Mutating a nanobody against a NatK-like sensor histidine kinase domain

The target was the sensor histidine kinase NatK-like C-terminal domain-containing protein from Oscillospiraceae.

Target sequence: MSGNNIIDAVINCKAAEAETLSIPFQYSVELPHPIEIDQVDICAILSNQIDNAFEASQQLSDTTKRNVSVKIWVKNDSTLFFRVENYVDADPLISNPNLQTTKADSQELHGLGLQNIADTAKKYGGALRSSYQDHYFVSTAFVCLNPF

Starting nanobody, numbered sequentially along the chain: EVQLVESGGGLVQPGGSLRLSCAASGRPFSDYVMAWFRQAPGQEREFVAGISKKGYVTLYADSVRGRFTNSRDNSKNTLYLQMNSLRAEDTAVYYCAASEDSGLLGIKYEEVKLYWGQGTLVTVSS

Modelled complex:
Amino acid sequence: MSGNNIIDAVINCKAAEAETLSIPFQYSVELPHPIEIDQVDICAILSNQIDNAFEASQQLSDTTKRNVSVKIWVKNDSTLFFRVENYVDADPLISNPNLQTTKADSQELHGLGLQNIADTAKKYGGALRSSYQDHYFVSTAFVCLNPF
Amino acid sequence: EVQLVESGGGLVQPGGSLRLSCAASGRPFSDYVMAWFRQAPGQEREFVAGISKKGYVTLYADSVRGRFTNSRDNSKNTLYLQMNSLRAEDTAVYYCAASEDSGLLGIKYEEVKLYWGQGTLVTVSS
Repeated sequence: MSGNNIIDAVINCKAAEAETLSIPFQYSVELPHPIEIDQVDICAILSNQIDNAFEASQQLSDTTKRNVSVKIWVKNDSTLFFRVENYVDADPLISNPNLQTTKADSQELHGLGLQNIADTAKKYGGALRSSYQDHYFVSTAFVCLNPF
Repeated sequence: EVQLVESGGGLVQPGGSLRLSCAASGRPFSDYVMAWFRQAPGQEREFVAGISKKGYVTLYADSVRGRFTNSRDNSKNTLYLQMNSLRAEDTAVYYCAASEDSGLLGIKYEEVKLYWGQGTLVTVSS
């Protein structure tokens, strides 16, 4: 068993949505082993990250700049990473620093999608982290896997 | 049913570039998700790149990411694969593939019907 029928389903669903929204969308999934993560939790992390990227892309004034990419991989056989990147006009962390980390001062990230991602990752000893580089906002969620 | 004919294969030196084309006919090209596969001697056929019906969604095998660019021109009914920085391990017969199922961009292609071209040989050798 690939261990990731739900990741495949989410990616296929979001790819269809990207096509409808005319948002350039690229992805790669590198899962060397079956993973034991609750299907609802995978959806909560990955779907919300991608939805945020699509929403940000729809706010761009220059629609020719839209670009969203997703990478999912396992590091050291122990940590599953979900990275979603999207083009942005300016560094969103300057105007909204609570996107930077799951330790926002209110302990509540604005919007249910951000809080849901962070809370879900914490169930597995992980976190949600954000950064900005060269006109790209980078959202990285990770979860610790069962060593078995 | 859709008919696919690849062209553009040939002999190229390592580090070189080559552009493959796949001409489609018989059915509306814009109805299909398109992909490139390749098969080296003694190997199973492997996915290389996929592109959605409108071209907004793309997927690449890790071995070619950053070196190959998959694109399509629906007005010319043609799929393209621009291959740069070619290596000896890129030597293979390259196949064009089409599917009506947009859920297939490389992750689940084994579960849906694919229409295949005849293949075009790419040889990367000094």

All structures and effects on binding described here were computed, and none was confirmed by experiment.

S52->N, placed in the starting nanobody, shifted predicted binding sharply for the worse. S52, in the binder's CDR2 loop, had hydrogen-bonded to E19 on a target helix, and the mutant could not be placed reliably on the target. Asparagine can also donate a hydrogen bond, so its greater size or different geometry may have been the problem.

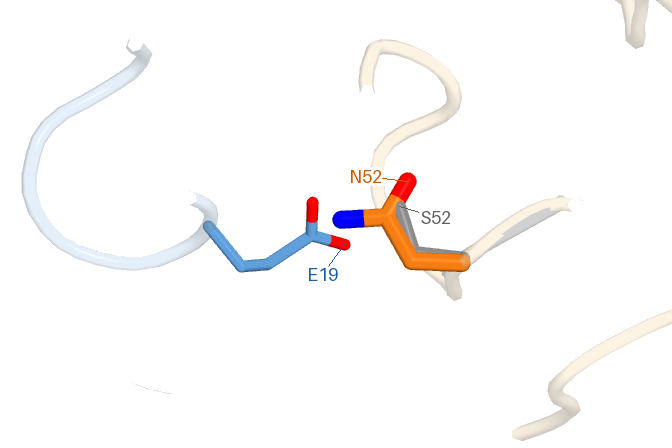
S52->N near target E19, with the mutant laid onto the earlier pose; close-ups show the old side chain in gray, the new one in orange and target residues in blue. The close-ups each come from a single predicted structure, whose polar contacts are dashed; the discussion ignores those that don't recur across predictions.

For T58->S, in CDR2, the prediction was improved binding, and this mutant replaced the starting design as the reference. T58 had paired backbone to backbone with F25 on a target strand, whereas S58 paired with both F25 and Y27. Binder Y60 also gained a backbone bond to target Y27, binder V57 packed against target E19, and binder D62 formed a salt bridge with target K71. The gain probably came from this longer strand pairing and the contacts that accompanied it.

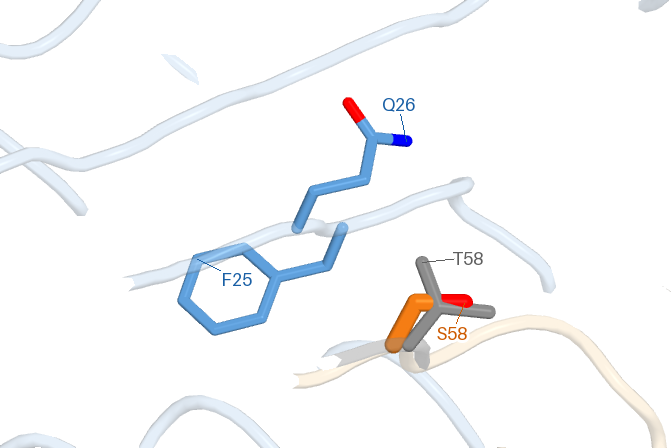
T58->S with target F25 and Q26.

Carrying K54->N, the binder was predicted to bind less well than the reference. K54, in CDR2, had packed against target E19 and bonded to it through its own backbone. N54 kept the packing and bonded through its side chain instead, but binder Y56 lost both its hydrogen bond and its packing with E19. The loop's overall hold on the glutamate seemed to loosen, and losing a positive charge nearby may have contributed.

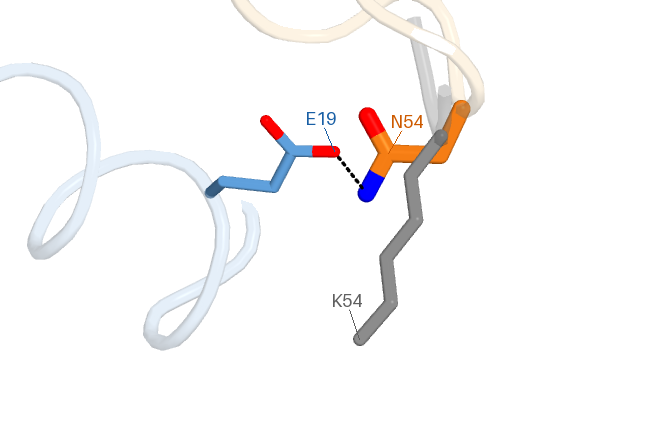
K54->N with target E19.

When it came to S58->M, modelled binding got worse. Methionine preserved the backbone bonds to target F25 and Y27 and added packing against target Q26. These contacts did not explain the loss, although they showed that an extra contact need not bring a better prediction.

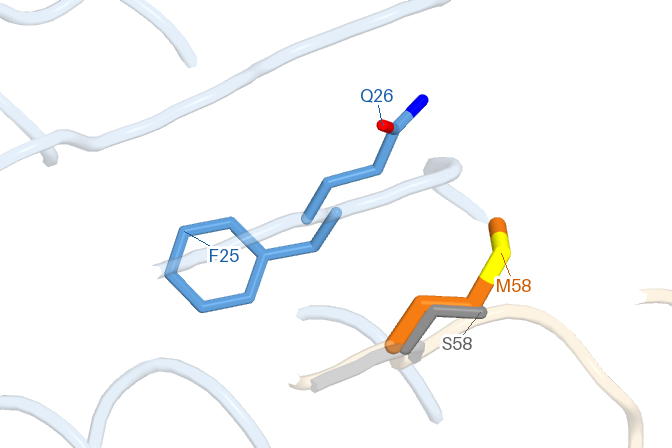
S58->M with target F25 and Q26.

It seemed that S52->R left predicted affinity much lower. Arginine might be expected to pair with a glutamate, but it only packed against target A15 and E19, and the serine's hydrogen bond disappeared. A new bond from the backbone of binder V57 to E19 did not compensate. As with asparagine, the likely lesson was that this position needed a short hydrogen-bond donor.

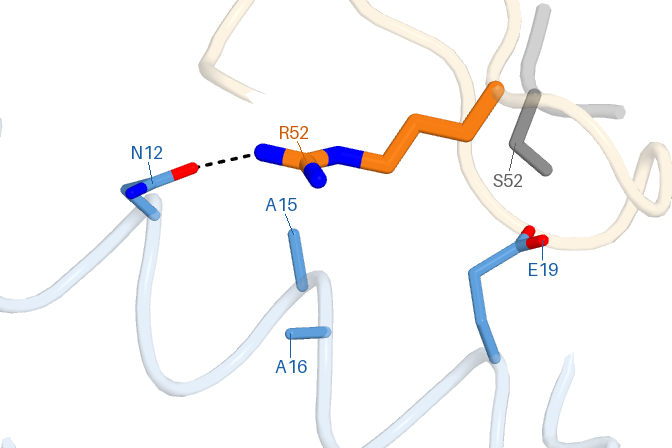
S52->R with target N12, A15, A16 and E19.

G55->Y, introduced into the reference, shifted computed binding very unfavorably. G55 lay in the CDR2 turn and only grazed target E19, and the mutant yielded no trustworthy complex. Glycine takes little room and permits backbone angles that other residues resist, so tyrosine may have crowded the helix or distorted the turn.

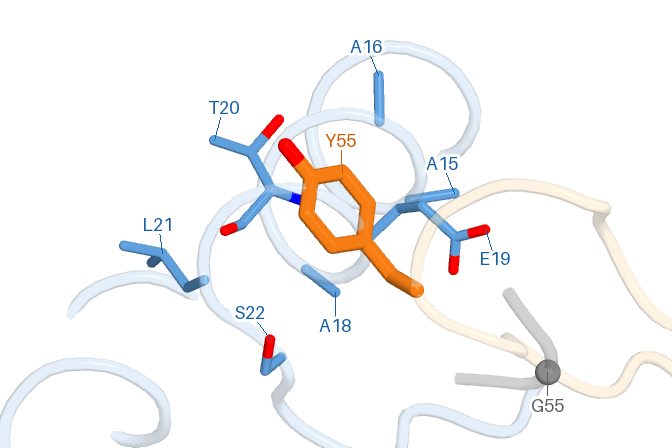
G55->Y, laid onto the earlier pose, with target A15, A16, A18, E19, T20, L21 and S22.

The prediction for S58->W + L59->D + L105->V + I107->S was far weaker binding than the reference. In CDR2, S58 had paired with the target strand and L59 had packed against its Y27. In CDR3, the L105 backbone had bonded to target Y27, while I107 had rested against target M1 and D8. No dependable binding arrangement emerged. Adding bulk at the strand while removing hydrophobic surface could have been costly, but no single mutation could be blamed.

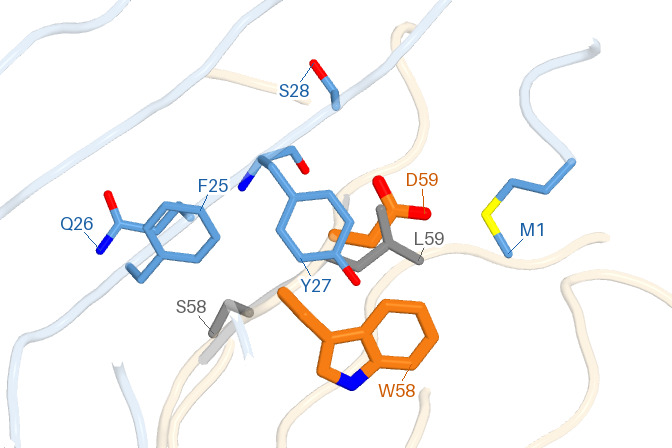
S58->W + L59->D from this mutant, laid onto the earlier pose, with target M1, F25, Q26, Y27 and S28.

With V57->Y, the binder was severely impaired in modelled binding. The CDR2 valine had sat between target helix and strand, touching A15, E19, F25 and Y27. The mutant's placement was too uncertain to interpret, but a space suited to a compact hydrophobic side chain plausibly had no room for a tyrosine ring.

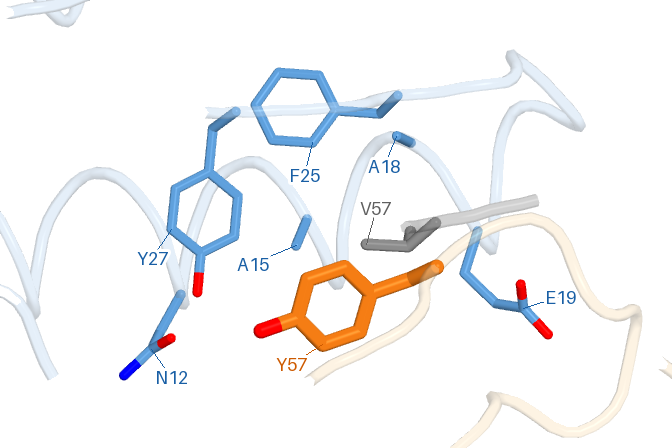
V57->Y with target N12, A15, A18, E19, F25 and Y27.

As for K54->Y, predicted binding got much worse. Lysine had supplied packing and a backbone hydrogen bond at target E19, and with tyrosine no convincing complex was found. Together with the asparagine result, this suggested that a flexible, positively charged side chain suited the position beside the glutamate.

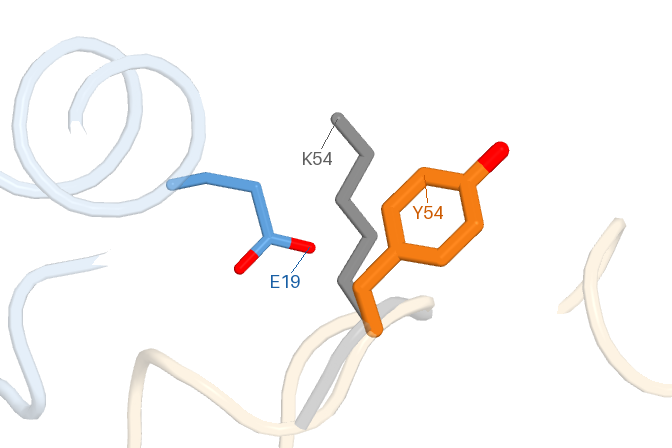
K54->Y with target E19.

K108->Y appeared to leave computed affinity higher, and the mutant became the reference. K108, in CDR3, had made no consistent target contact, and tyrosine merely brushed target V29. Elsewhere, binder L105 gained packing and binder Y109 a hydrogen bond at target D8, while binder R65 bonded to target S69. Lost were the V57 packing on target E19, the L105 backbone bond to target Y27 and the I107 packing on D8. The benefit was probably indirect, arising from a repositioned CDR3.

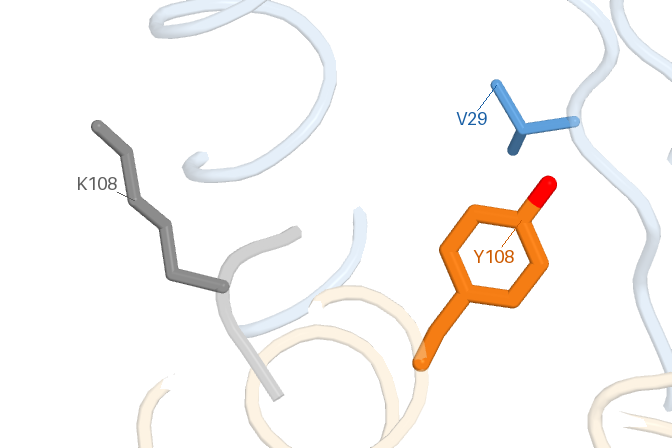
K108->Y with target V29, the old binder laid onto the new pose.

Placing V57->A + S58->E + L104->G + L105->I in the reference moved predicted binding steeply downward. A57 kept target A15 but lost F25 and Y27, while E58 retained the strand pairing and added packing on target Q26. G104 gave up the leucine's contact with Y27, and I105 traded packing on target D8 and Y27 for faint contacts with N12 and A15. The hydrogen bonds from binder R65 and Y109 also vanished. Three side chains had withdrawn from Y27, a plausible cause, though the effects could not be separated.

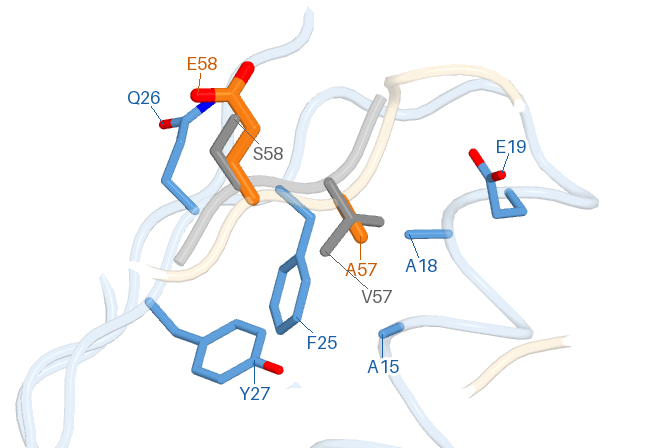
V57->A + S58->E from this mutant, with target A15, A18, E19, F25, Q26 and Y27.

For Y56->V + S58->V + Y109->R + E111->R, the computed verdict was stronger binding, and all four mutations entered the reference. V56 lost the tyrosine's packing on target P24 and its backbone bond to E19, but kept packing on E19, S22 and I23 and pairing with F25. V58 preserved the strand pairing, consistent with valine's preference for strands. R109 turned a hydrogen bond with target D8 into a salt bridge, while position 111 still had no lasting contact. Binder K54 also gained a bond to the E19 backbone. The salt bridge was an attractive explanation, but it was not tested alone.

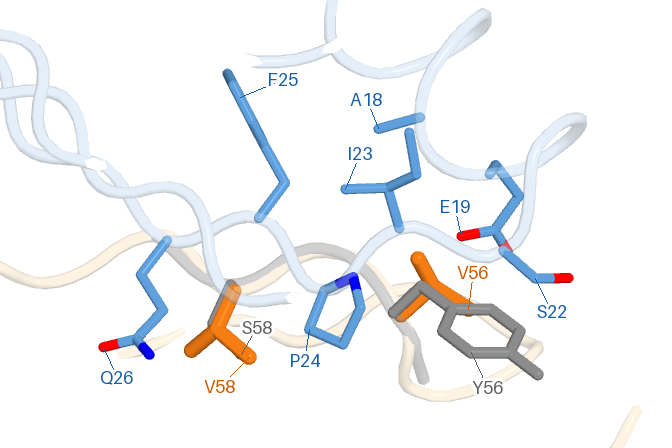
Y56->V + S58->V from this mutant, with target A18, E19, S22, I23, P24, F25 and Q26.

Bearing S52->K + V57->P + Y108->F + R109->D, the binder fell far below the reference in predicted binding and had no well-defined position on the target. The mutations removed the serine that bonded to target E19, the valine packed against A15, F25 and Y27, and the arginine paired with D8. Y108 had only skimmed target V29 and E30. Proline can disrupt a strand and aspartate could repel D8, so several causes were possible.

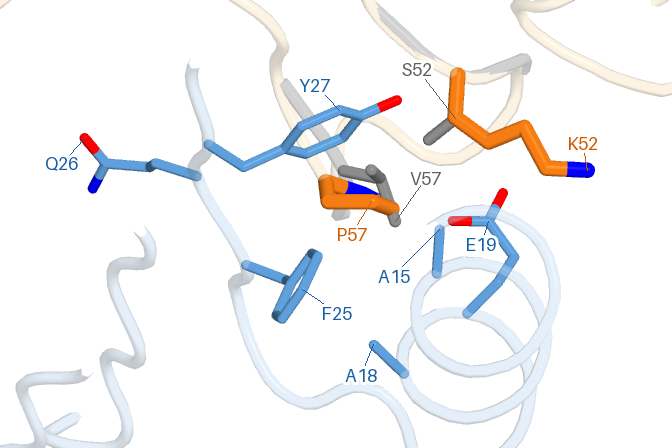
V57->P + S52->K from this mutant, laid onto the earlier pose, with target A15, A18, E19, F25, Q26 and Y27.

In the case of S52->G, modelled binding got far worse. Glycine could not supply the hydroxyl's hydrogen bond to target E19, and binder K54 lost its packing and both its bonds to that residue, although binder V57 gained packing there. Smallness alone was therefore insufficient at position 52. The serine hydroxyl probably helped organize the surrounding loop against E19.

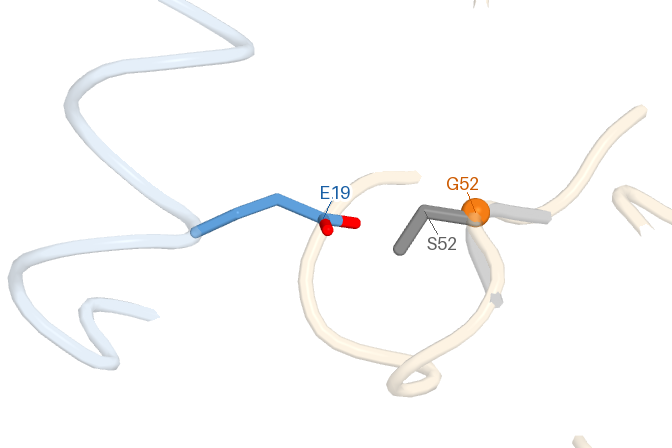
S52->G with target E19.

G103->S seemed to raise predicted affinity, and it was carried into the reference. The CDR3 glycine had no regular target contact, and serine made only a glancing one with target N12, while binder K54 lost its bond to the E19 backbone. The contacts offered little explanation. Serine may have restrained a flexible loop.

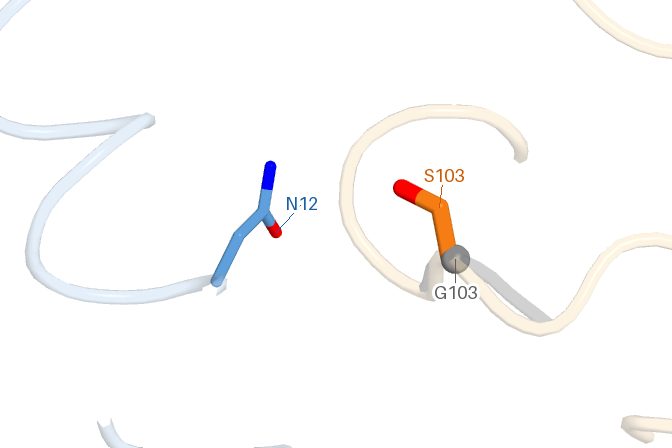
G103->S with target N12.

L105->A, made in the reference, caused a large unfavorable shift in expected binding. The CDR3 leucine had packed against D8 and I11 on the target helix and Y27 on the strand, whereas alanine just reached target N12. Because this mutation came alone, it gave good grounds to infer that leucine's hydrophobic reach mattered here.

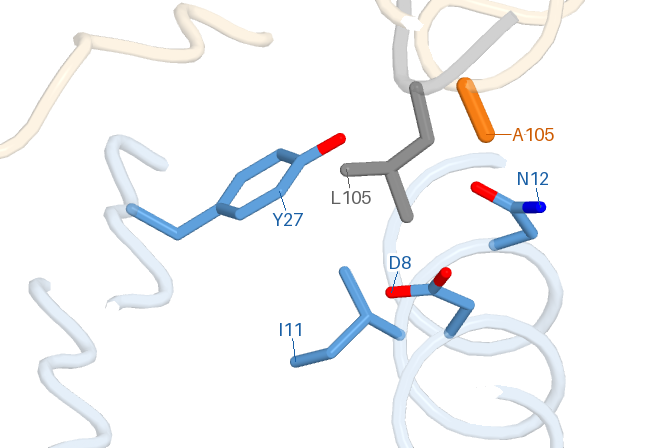
L105->A with target D8, I11, N12 and Y27.

The forecast for S52->K + V56->K + L104->F + L105->F was greatly weakened binding, without a credible model of the complex. S52 had bonded to target E19, and V56 had packed on E19, S22 and I23 while pairing with F25. L104 had lightly touched target Y27, and L105 had packed on D8, I11 and Y27. Since every single substitution of S52 had been costly, the result could not show whether the phenylalanines were tolerated.

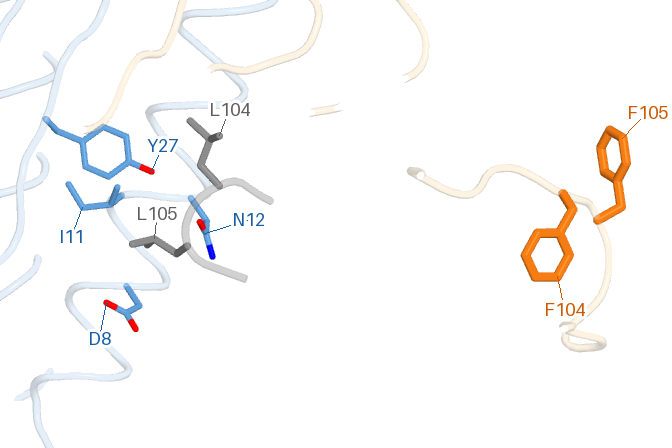
L105->F + L104->F from this mutant, laid onto the earlier pose, with target D8, I11, N12 and Y27.

Carrying S52->N + V58->T + S103->T + Y108->F, the binder was heavily impaired in predicted binding, and its placement was unresolved. Besides the S52 bond to target E19, the mutations affected the residue pairing with target F25 and Y27 and two residues in marginal contact with target N12, V29 and E30. S52->N had caused a similar loss alone, so it may have been sufficient here.

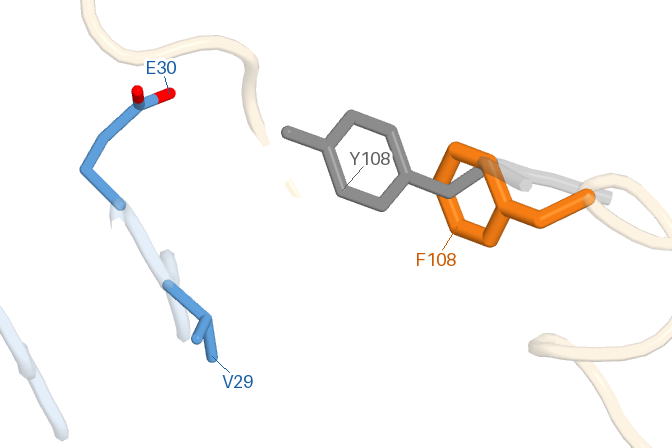
Y108->F from this mutant, laid onto the earlier pose, with target V29 and E30.

The best design overall was the reference established by G103->S. It differed from the start by Y56->V + T58->V + G103->S + K108->Y + Y109->R + E111->R, had a confidently modelled interface, and was predicted to bind far better.

Final nanobody: EVQLVESGGGLVQPGGSLRLSCAASGRPFSDYVMAWFRQAPGQEREFVAGISKKGVVVLYADSVRGRFTNSRDNSKNTLYLQMNSLRAEDTAVYYCAASEDSSLLGIYRERVKLYWGQGTLVTVSS

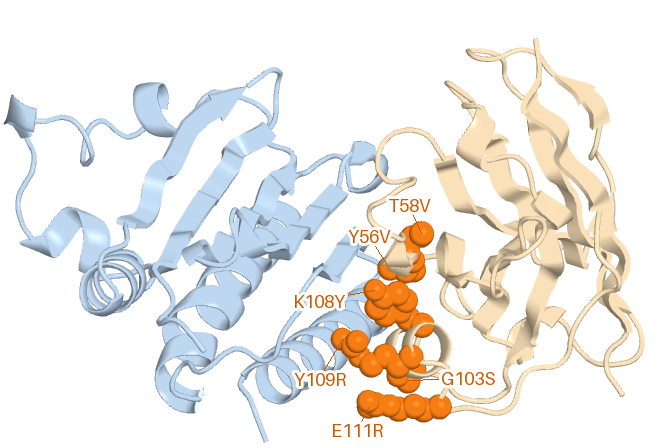
The whole final complex, with the target in pale blue, the binder in pale orange and side chains that differ from the start as orange spheres.

Against this target, the predictions favored a binder that held E19 on the helix and paired with the neighboring strand. At E19 they favored serine at binder position 52, lysine at 54 and glycine retained at 55. Binder positions 56, 58 and 60 supplied backbone bonds to target F25 and Y27, with valine accommodated at 56 and either serine or valine at 58. Hydrophobic packing came from a compact valine at 57 and leucines at 59 and 105, all converging on target Y27. The best design also matched charges, setting binder R109 against target D8 and binder D62 against target K71, though neither pair was tested in isolation. At the margins, serine at 103 and tyrosine at 108 were favored, probably for their effects on CDR3.

The predictions argued against replacing binder S52 or K54, putting a large aromatic side chain at 55 or 57, using methionine at 58, or trimming L105 to alanine.